Target, an AraC family transcriptional regulator from Galbibacter marinus: MSIYLYMQTTLYQSKYQRLGCIPFYSDSLELLNNPEYDQYIKIVYAPKGVRLRVDFNEYYCQVPTLFFVSPNQYLHFMELAGHGYLIYKPERKTH

Starting binder, a nanobody numbered sequentially along its chain: EVQLVESGGGVVQPGGSLRLSCVASRIDVSINVMAWYRQTPGNQRDWLATIEPNGLLLYADSVKGRFTVSRDNAKNTVYLQMNSLRPEDTALYYCRDYDEGYWGQGTLVTVSS

Structure prediction before any mutation:
Amino acid sequence: MSIYLYMQTTLYQSKYQRLGCIPFYSDSLELLNNPEYDQYIKIVYAPKGVRLRVDFNEYYCQVPTLFFVSPNQYLHFMELAGHGYLIYKPERKTH
Amino acid sequence: EVQLVESGGGVVQPGGSLRLSCVASRIDVSINVMAWYRQTPGNQRDWLATIEPNGLLLYADSVKGRFTVSRDNAKNTVYLQMNSLRPEDTALYYCRDYDEGYWGQGTLVTVSS
Repeated sequence: MSIYLYMQTTLYQSKYQRLGCIPFYSDSLELLNNPEYDQYIKIVYAPKGVRLRVDFNEYYCQVPTLFFVSPNQYLHFMELAGHGYLIYKPERKTH
Repeated sequence: EVQLVESGGGVVQPGGSLRLSCVASRIDVSINVMAWYRQTPGNQRDWLATIEPNGLLLYADSVKGRFTVSRDNAKNTVYLQMNSLRPEDTALYYCRDYDEGYWGQGTLVTVSS
């Protein structure tokens, strides 16, 4: 194997990314609203009864709802209900 | 059944430090979201810190900068390093398997002169 091909294979494998997945509990508001999550692409699975804000819009979920939230959007959970999830795509951090 | 055993609590003076340990059985701390909570009498348990499988660390505002969560996957153990302790940190401290919601028995930390 050439040194060039070995280096490209190694760099390709180091790009593996894993999703974060954080379930809701009634005590999870401070965790889910943590600013550390602001930097990630997020999907929220919100059961009936969840209240949240995306940018300037408040949502009170009457049915299980999916929200797709980019890092440039404001997301704030106001009330949690049921068994929902915050799913996010982590990125490699530099320092 | 999942079992979480906290240890390392004790009596310490203000400004002191303690390191709590949580040894887990029947779950793998490297692939579960693990959390630390604390409870004072008459109150609900308060979330303090979380370590996620991907290595992300999160802290409640009340402890950020003073407490550090970490883990040792070989020992299947999660740690809470508590520095600059204050009397208001006096509480029963719990480890939690956040994914399944299981709790440890708690370890008492008392901060007093």

All structures and outcomes here are computed predictions, and no binding has been measured.

## Mutant 1: positions 31, 52, 98 and 99

What happens when the binder changes isoleucine 31 to leucine, glutamate 52 to leucine, tyrosine 98 to glutamine and aspartate 99 to threonine? Its Ile31 has no steady contact, while Glu52 in CDR2 packs on target Ile22 and hydrogen-bonds to target Tyr37 and Tyr88. In CDR3, Tyr98 contacts target Ile22, Pro23, Tyr25, Ser28 and Leu31, and Asp99's backbone bonds to Tyr25.

Prediction: The modelled interface deteriorates sharply. The binder shifts, losing position 52's hydrogen bonds and much of position 98's packing. No single substitution can be blamed.

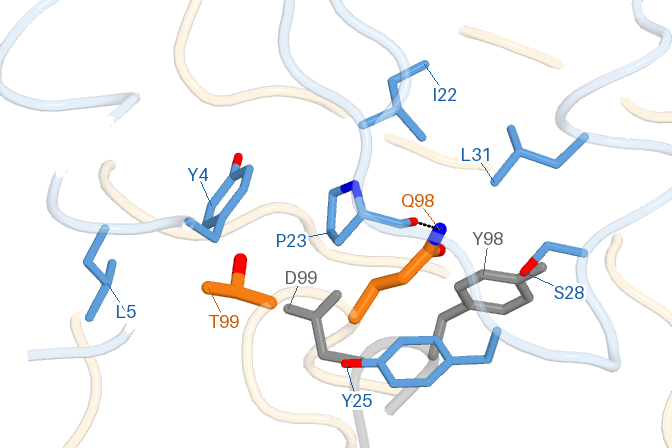
Tyrosine 98 to glutamine and aspartate 99 to threonine near target Pro23 and Tyr25, with old side chains gray, new ones orange and target residues blue. Dashes in these pictures mark polar contacts in a single prediction; a bond that most other predictions lack is treated as absent in the text.

## Mutant 2: position 58

What does leucine 58 to glutamate do? This CDR2 leucine packs on target Leu31, Asn34, Glu36 and Tyr37.

Prediction: Predicted affinity falls steeply, and the model cannot place the binder reliably. A carboxylate probably suits neither the hydrophobic neighbours nor target Glu36.

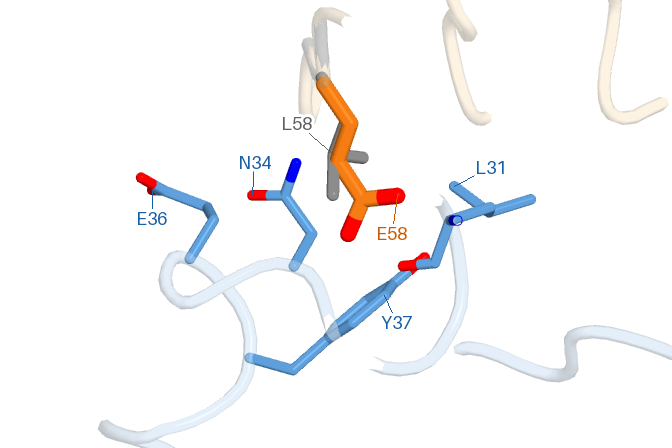
Leucine 58 to glutamate, overlaid on the earlier pose near target Leu31 and Glu36.

## Mutant 3: position 98

How does tyrosine 98 to leucine fare? The tyrosine lies against target Ile22, Pro23, Tyr25 and Leu31, with hydrogen bonds to Pro23, Tyr25 and Ser28.

Prediction: Predicted binding is stronger, making this the best design so far. Leu98 keeps the packing on target Pro23 and Tyr25 and the backbone bond to Tyr25. Although it touches less, a wholly nonpolar side chain may suit this patch better.

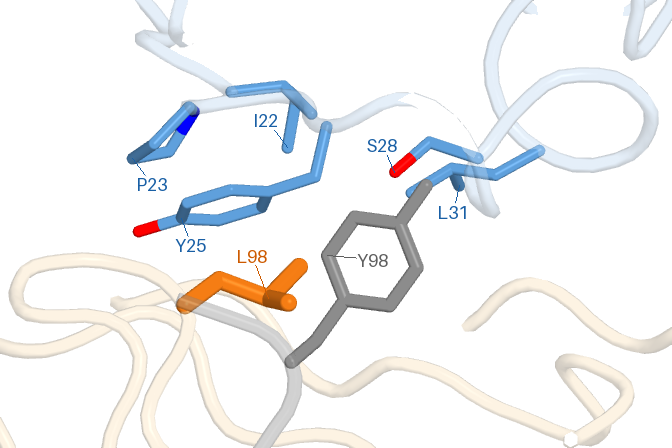
Tyrosine 98 to leucine near target Pro23 and Tyr25.

## Mutant 4: positions 52, 53, 58 and 99

What follows from glutamate 52 to phenylalanine, proline 53 to glutamate, leucine 58 to tyrosine and aspartate 99 to asparagine? On the target, Glu52 contacts Ile22, Tyr37 and Tyr88, Pro53 grazes Arg18, Leu58 meets Asn34, Glu36 and Tyr37, and Asp99 now bonds to Tyr4 and Gln8.

Prediction: The combination is expected to reduce affinity greatly. No dependable pose emerges, though the added rings may crowd CDR2.

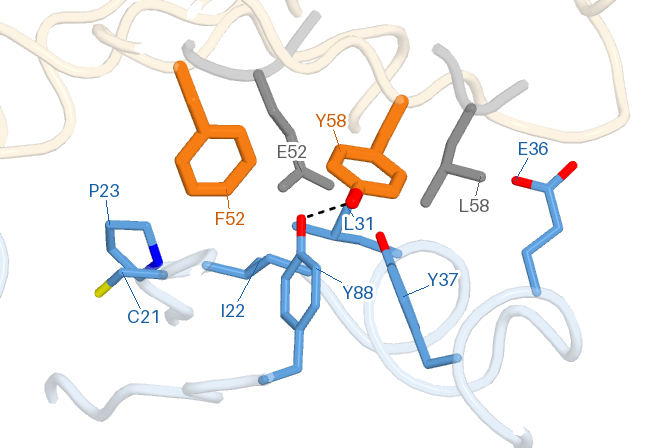
Leucine 58 to tyrosine and glutamate 52 to phenylalanine near target Tyr37 and Tyr88.

## Mutant 5: position 56

What is the effect of leucine 56 to arginine? This CDR2 leucine rests on target Glu36 and Tyr88.

Prediction: Predicted binding is weaker. Arg56 gains a salt bridge to target Glu36 and hydrogen bonds to Tyr40 and Tyr88, while binder Leu58 loses Glu36. The new bonds may not repay the cost of desolvating and ordering a long, charged side chain.

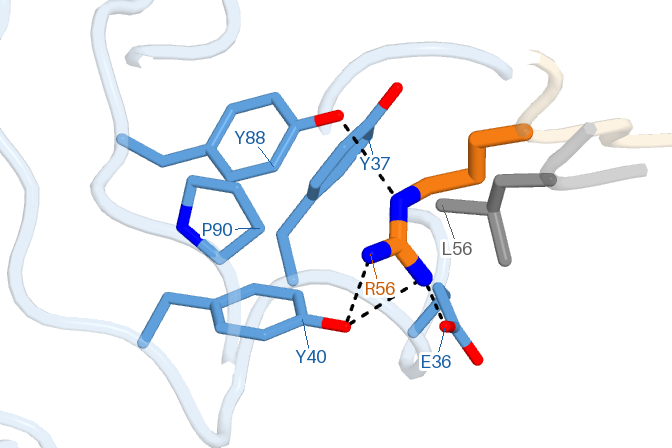
Leucine 56 to arginine near target Glu36, Tyr40 and Tyr88.

## Mutant 6: positions 52, 98, 99 and 101

What about glutamate 52 to leucine, leucine 98 to glutamate, aspartate 99 to threonine and glycine 101 to asparagine? Glu52 contacts target Ile22, Tyr37 and Tyr88, Leu98 covers target Pro23 and Tyr25, Asp99 bonds to target Tyr4 and Gln8, and Gly101's backbone bonds to Tyr25.

Prediction: Predicted affinity falls sharply, leaving the pose uncertain. Charge on position 98's hydrophobic patch is one possible cause.

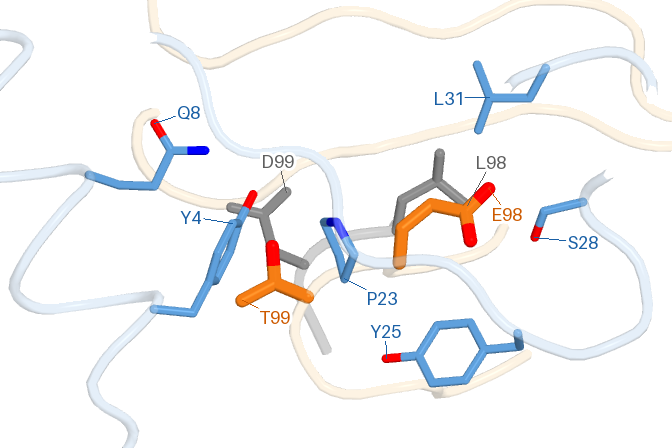
Leucine 98 to glutamate and aspartate 99 to threonine near target Tyr4, Pro23 and Tyr25.

## Mutant 7: position 98

How does leucine 98 to valine compare? The leucine packs on target Pro23 and Tyr25.

Prediction: Predicted binding is much weaker. Val98 keeps its backbone bond to target Tyr25 but packs only on Pro23, and binder Gly101 loses its bond to Tyr25. Valine is probably too short.

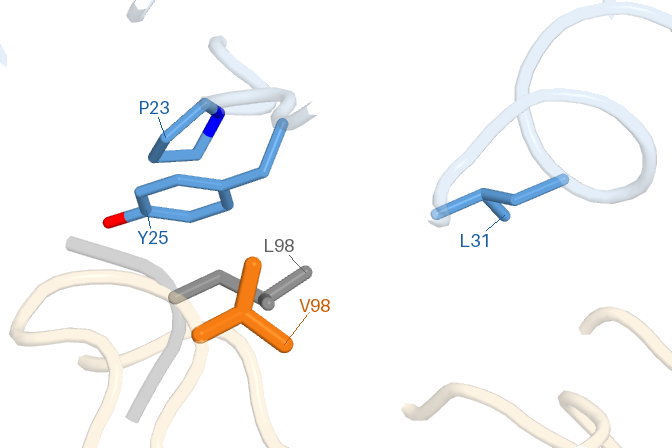
Leucine 98 to valine near target Pro23 and Tyr25.

## Mutant 8: position 98

And leucine 98 to phenylalanine, against the same target Pro23 and Tyr25?

Prediction: Predicted affinity is about unchanged, so leucine stays. Phe98 also reaches target Ile22 and Leu31, without benefit. A ring evidently fits, suggesting that tyrosine's drawback is its hydroxyl.

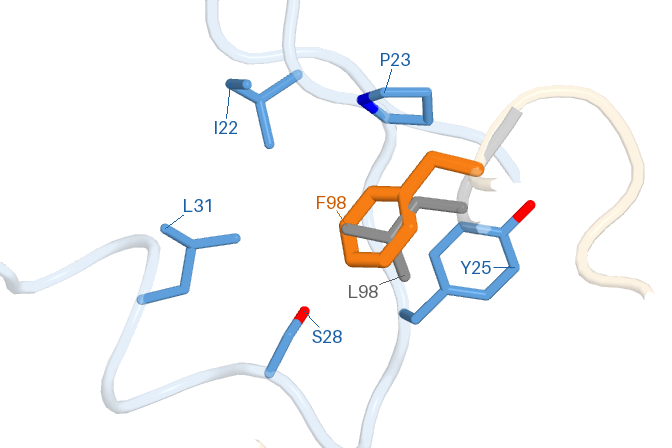
Leucine 98 to phenylalanine near target Ile22, Pro23, Tyr25 and Leu31.

## Mutant 9: position 101

What does glycine 101 to asparagine do alone? This CDR3 glycine makes a backbone hydrogen bond to target Tyr25.

Prediction: The modelled interface improves, and this becomes the best design so far. Asn101 packs on target Tyr25 instead. That side-chain contact, or a less flexible loop, may outweigh the lost bond and binder Tyr37's lost contact with target Asp27.

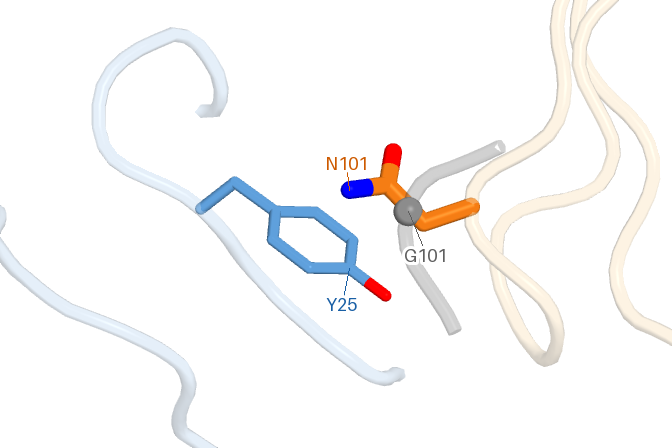
Glycine 101 to asparagine beside target Tyr25.

## Mutant 10: position 52

What does glutamate 52 to leucine do by itself? The glutamate packs on target Ile22 and Tyr88 and hydrogen-bonds to target Tyr37 and Tyr88.

Prediction: It is expected to reduce affinity greatly. Leu52 retains the packing but cannot make those bonds, which seem important with these neighbouring residues.

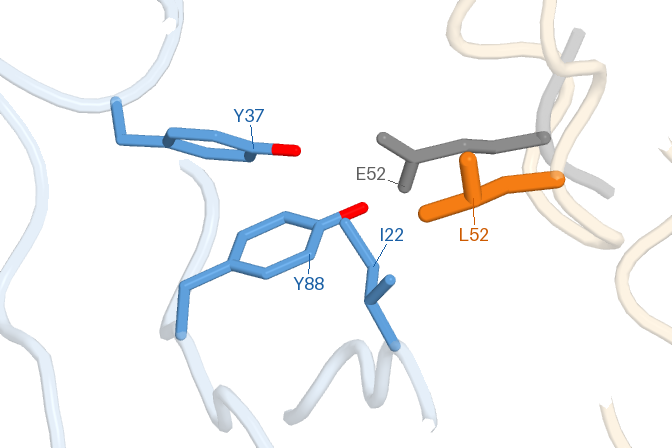
Glutamate 52 to leucine near target Ile22, Tyr37 and Tyr88.

## Mutant 11: positions 52, 54, 56 and 99

What if glutamate 52 to leucine joins asparagine 54 to isoleucine, leucine 56 to histidine and aspartate 99 to asparagine? Glu52 and Asn54 both bond to target Tyr88, Leu56 packs on target Glu36 and Tyr88, and Asp99 now only brushes target Pro23 and Tyr25.

Prediction: Predicted affinity rises, and all four enter the best design so far. Leu52 adds target Gly20, and Ile54 packs on target Arg18, Leu19 and Pro90, with a backbone bond to Arg92. His56 hydrogen-bonds to target Glu36 and Tyr88, and Asn99 packs on target Leu11 and Tyr12. Histidine may replace the polar partners Tyr88 loses, making Leu52 acceptable, but the credit belongs to the group.

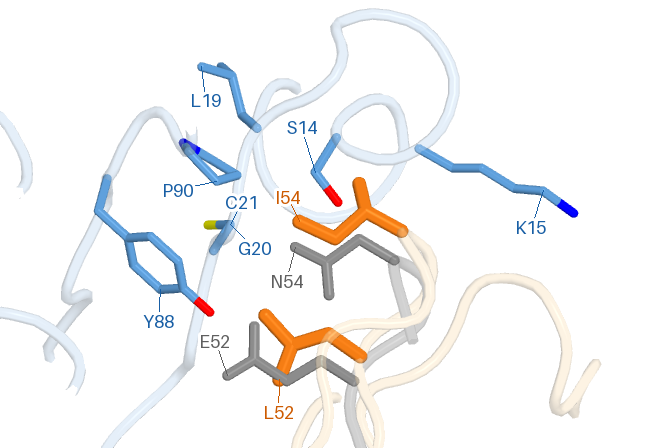
Asparagine 54 to isoleucine and glutamate 52 to leucine near target Leu19, Gly20 and Tyr88.

## Mutant 12: positions 52, 53, 59 and 101

What comes of leucine 52 to tyrosine, proline 53 to glycine, tyrosine 59 to leucine and asparagine 101 to arginine? On the target, Leu52 meets Gly20, Ile22 and Tyr88, Pro53 meets Lys15, Tyr59 skims Asn34, and Asn101 rests on Tyr25.

Prediction: The modelled interface deteriorates severely, with no trustworthy placement. Crowding at 52 or a looser CDR2 could contribute.

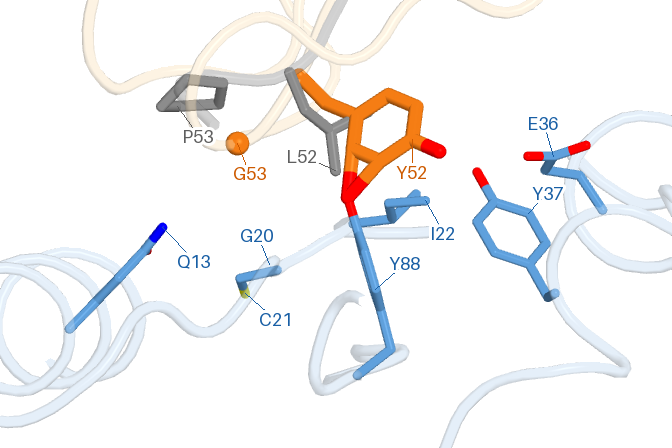
Leucine 52 to tyrosine and proline 53 to glycine near target Gly20, Ile22 and Tyr88.

## Mutant 13: positions 56, 98, 99 and 101

How do histidine 56 to leucine, leucine 98 to tyrosine, asparagine 99 to threonine and asparagine 101 to glycine combine? His56 bonds to target Glu36 and Tyr88, Leu98 and Asn101 share target Tyr25, and Asn99 touches target Leu11 and Tyr12.

Prediction: Predicted binding is far weaker and the pose unresolved. Undoing the gains at 98 and 101 probably contributes.

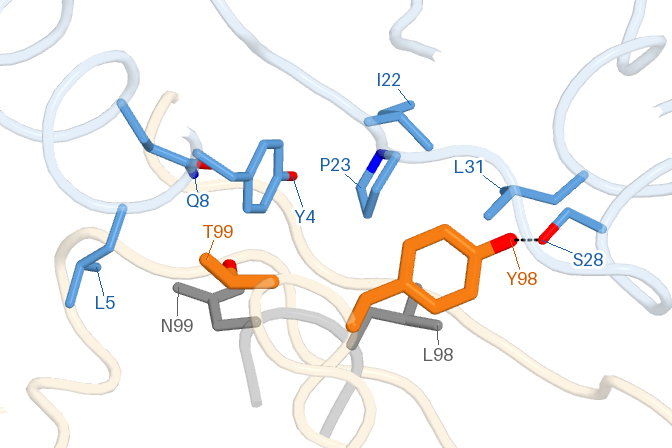
Leucine 98 to tyrosine and asparagine 99 to threonine near target Gln8 and Pro23.

## Mutant 14: positions 33, 53, 56 and 101

What happens with valine 33 to glutamate, proline 53 to tyrosine, histidine 56 to aspartate and asparagine 101 to isoleucine? Val33 in CDR1 packs on target Pro23. The others contact, respectively, target Lys15, Glu36 with Tyr88, and Tyr25.

Prediction: Predicted affinity falls steeply. The binder shifts, Glu33 and Tyr53 reach target Tyr88, and Ile101 makes no steady contact. Asp56 sits near target Glu36, where repulsion may be part of the cause.

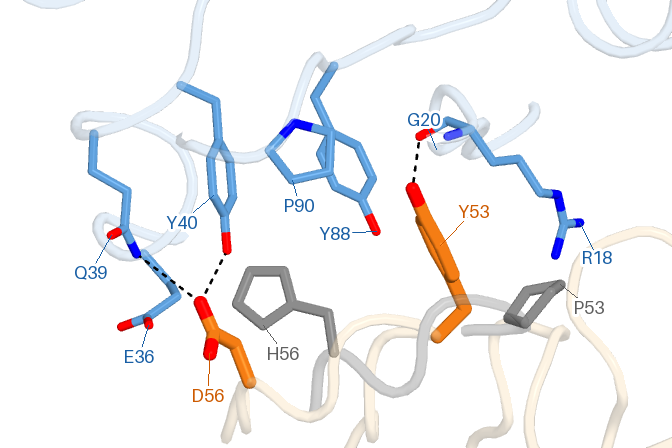
Proline 53 to tyrosine and histidine 56 to aspartate near target Arg18, Glu36 and Tyr88.

## Mutant 15: positions 31, 54, 98 and 101

What results from isoleucine 31 to leucine, isoleucine 54 to asparagine, leucine 98 to tyrosine and asparagine 101 to glycine? Ile31 grazes the target helix around Tyr12, Ile54 packs on target Arg18, Leu19 and Pro90, and Leu98 and Asn101 lie on target Tyr25.

Prediction: The modelled interface deteriorates greatly. Asn54 trades packing for bonds to the target backbone at Arg18 and Leu19, and Gly101 hardly reaches Tyr25. The losses may add up.

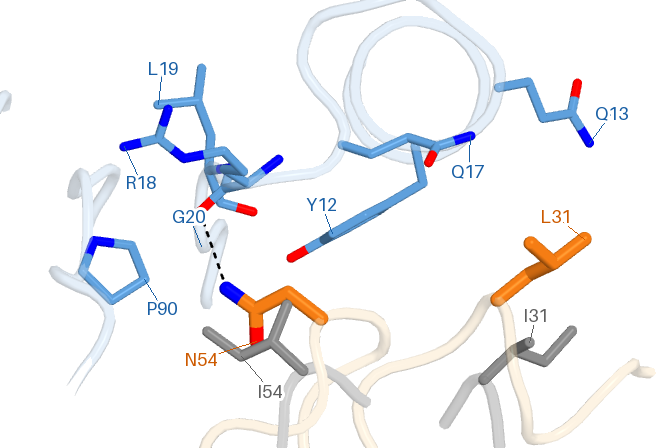
Isoleucine 54 to asparagine and isoleucine 31 to leucine near target Tyr12, Arg18 and Leu19.

## Mutant 16: position 96

What does arginine 96 to asparagine change? This CDR3 arginine forms a salt bridge with target Asp27.

Prediction: Predicted binding is much weaker. Asn96, shorter and neutral, has no lasting contact, and binder Leu98 stops packing on target Tyr25. The bridge probably anchors the loop.

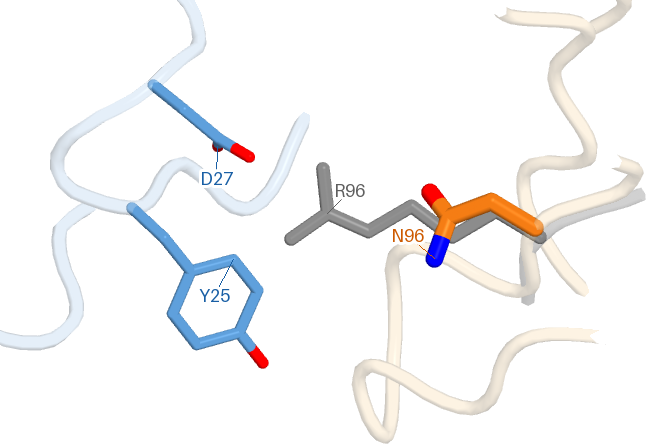
Arginine 96 to asparagine near target Tyr25 and Asp27.

## Mutant 17: position 52

How does leucine 52 to tyrosine fare alone? The leucine sits against target Gly20, Ile22 and Tyr88.

Prediction: It is expected to reduce affinity sharply, and the model settles on no reliable pose. The ring is probably too bulky, which could also explain mutant 12.

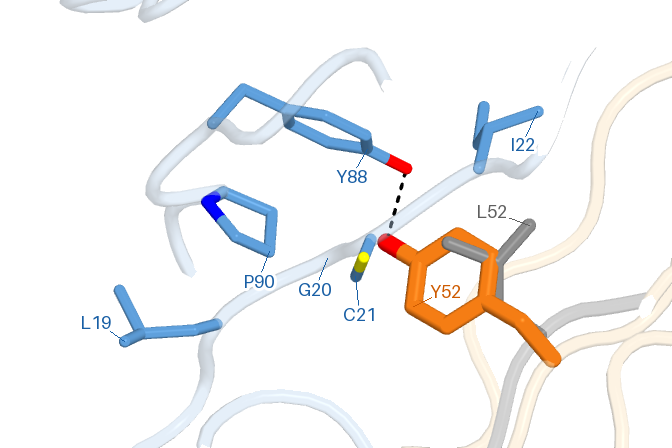
Leucine 52 to tyrosine near target Gly20, Ile22 and Tyr88.

## Mutant 18: position 54

What about isoleucine 54 to lysine? The isoleucine packs on target Arg18, Leu19 and Pro90, and its backbone bonds to target Arg92.

Prediction: Predicted affinity falls a long way. Lys54 leaves these partners for target Lys15 and Tyr16. A positive charge probably suits this hydrophobic, arginine-flanked spot poorly.

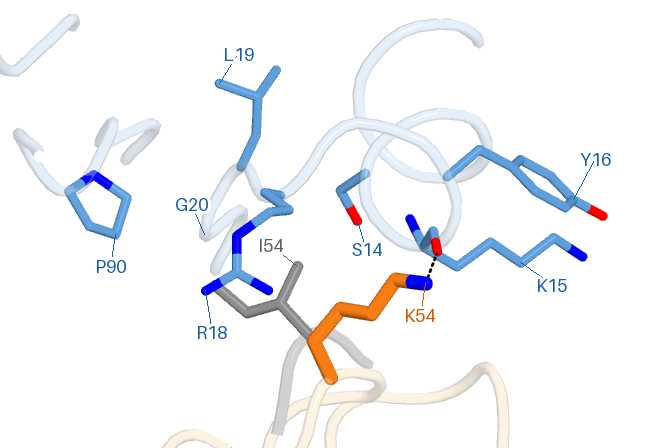
Isoleucine 54 to lysine near target Lys15, Arg18 and Pro90.

## What the predictions favor

The best design overall is mutant 11, with far stronger predicted binding than the start: EVQLVESGGGVVQPGGSLRLSCVASRIDVSINVMAWYRQTPGNQRDWLATILPIGHLLYADSVKGRFTVSRDNAKNTVYLQMNSLRPEDTALYYCRDLNENYWGQGTLVTVSS

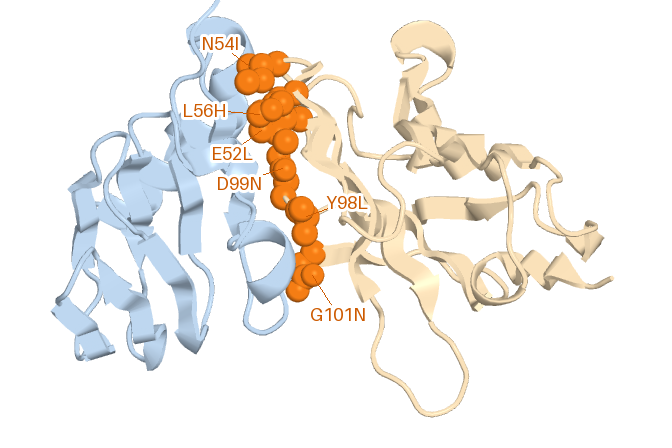
The final complex, with the target pale blue, the binder pale orange and substituted side chains as orange spheres.

In CDR3, the predictions favor Arg96 paired with target Asp27, leucine or phenylalanine at 98 against target Pro23 and Tyr25, and asparagine over glycine at 101.

In CDR2, they favor a medium hydrophobic side chain at 52 against target Ile22 and Tyr88, another at 54 against target Leu19 and Pro90, and His56 bonding to target Glu36 and Tyr88. Leu52, Ile54 and His56 arrive together with Asn99 and are best kept as a set. Leu58 supplies packing on target Glu36 and Tyr37.

The models argue against tyrosine at 52, lysine at 54, arginine at 56, glutamate at 58, shortening 98 to valine, losing the salt bridge at 96, and removing Glu52's hydrogen bonds without compensating changes.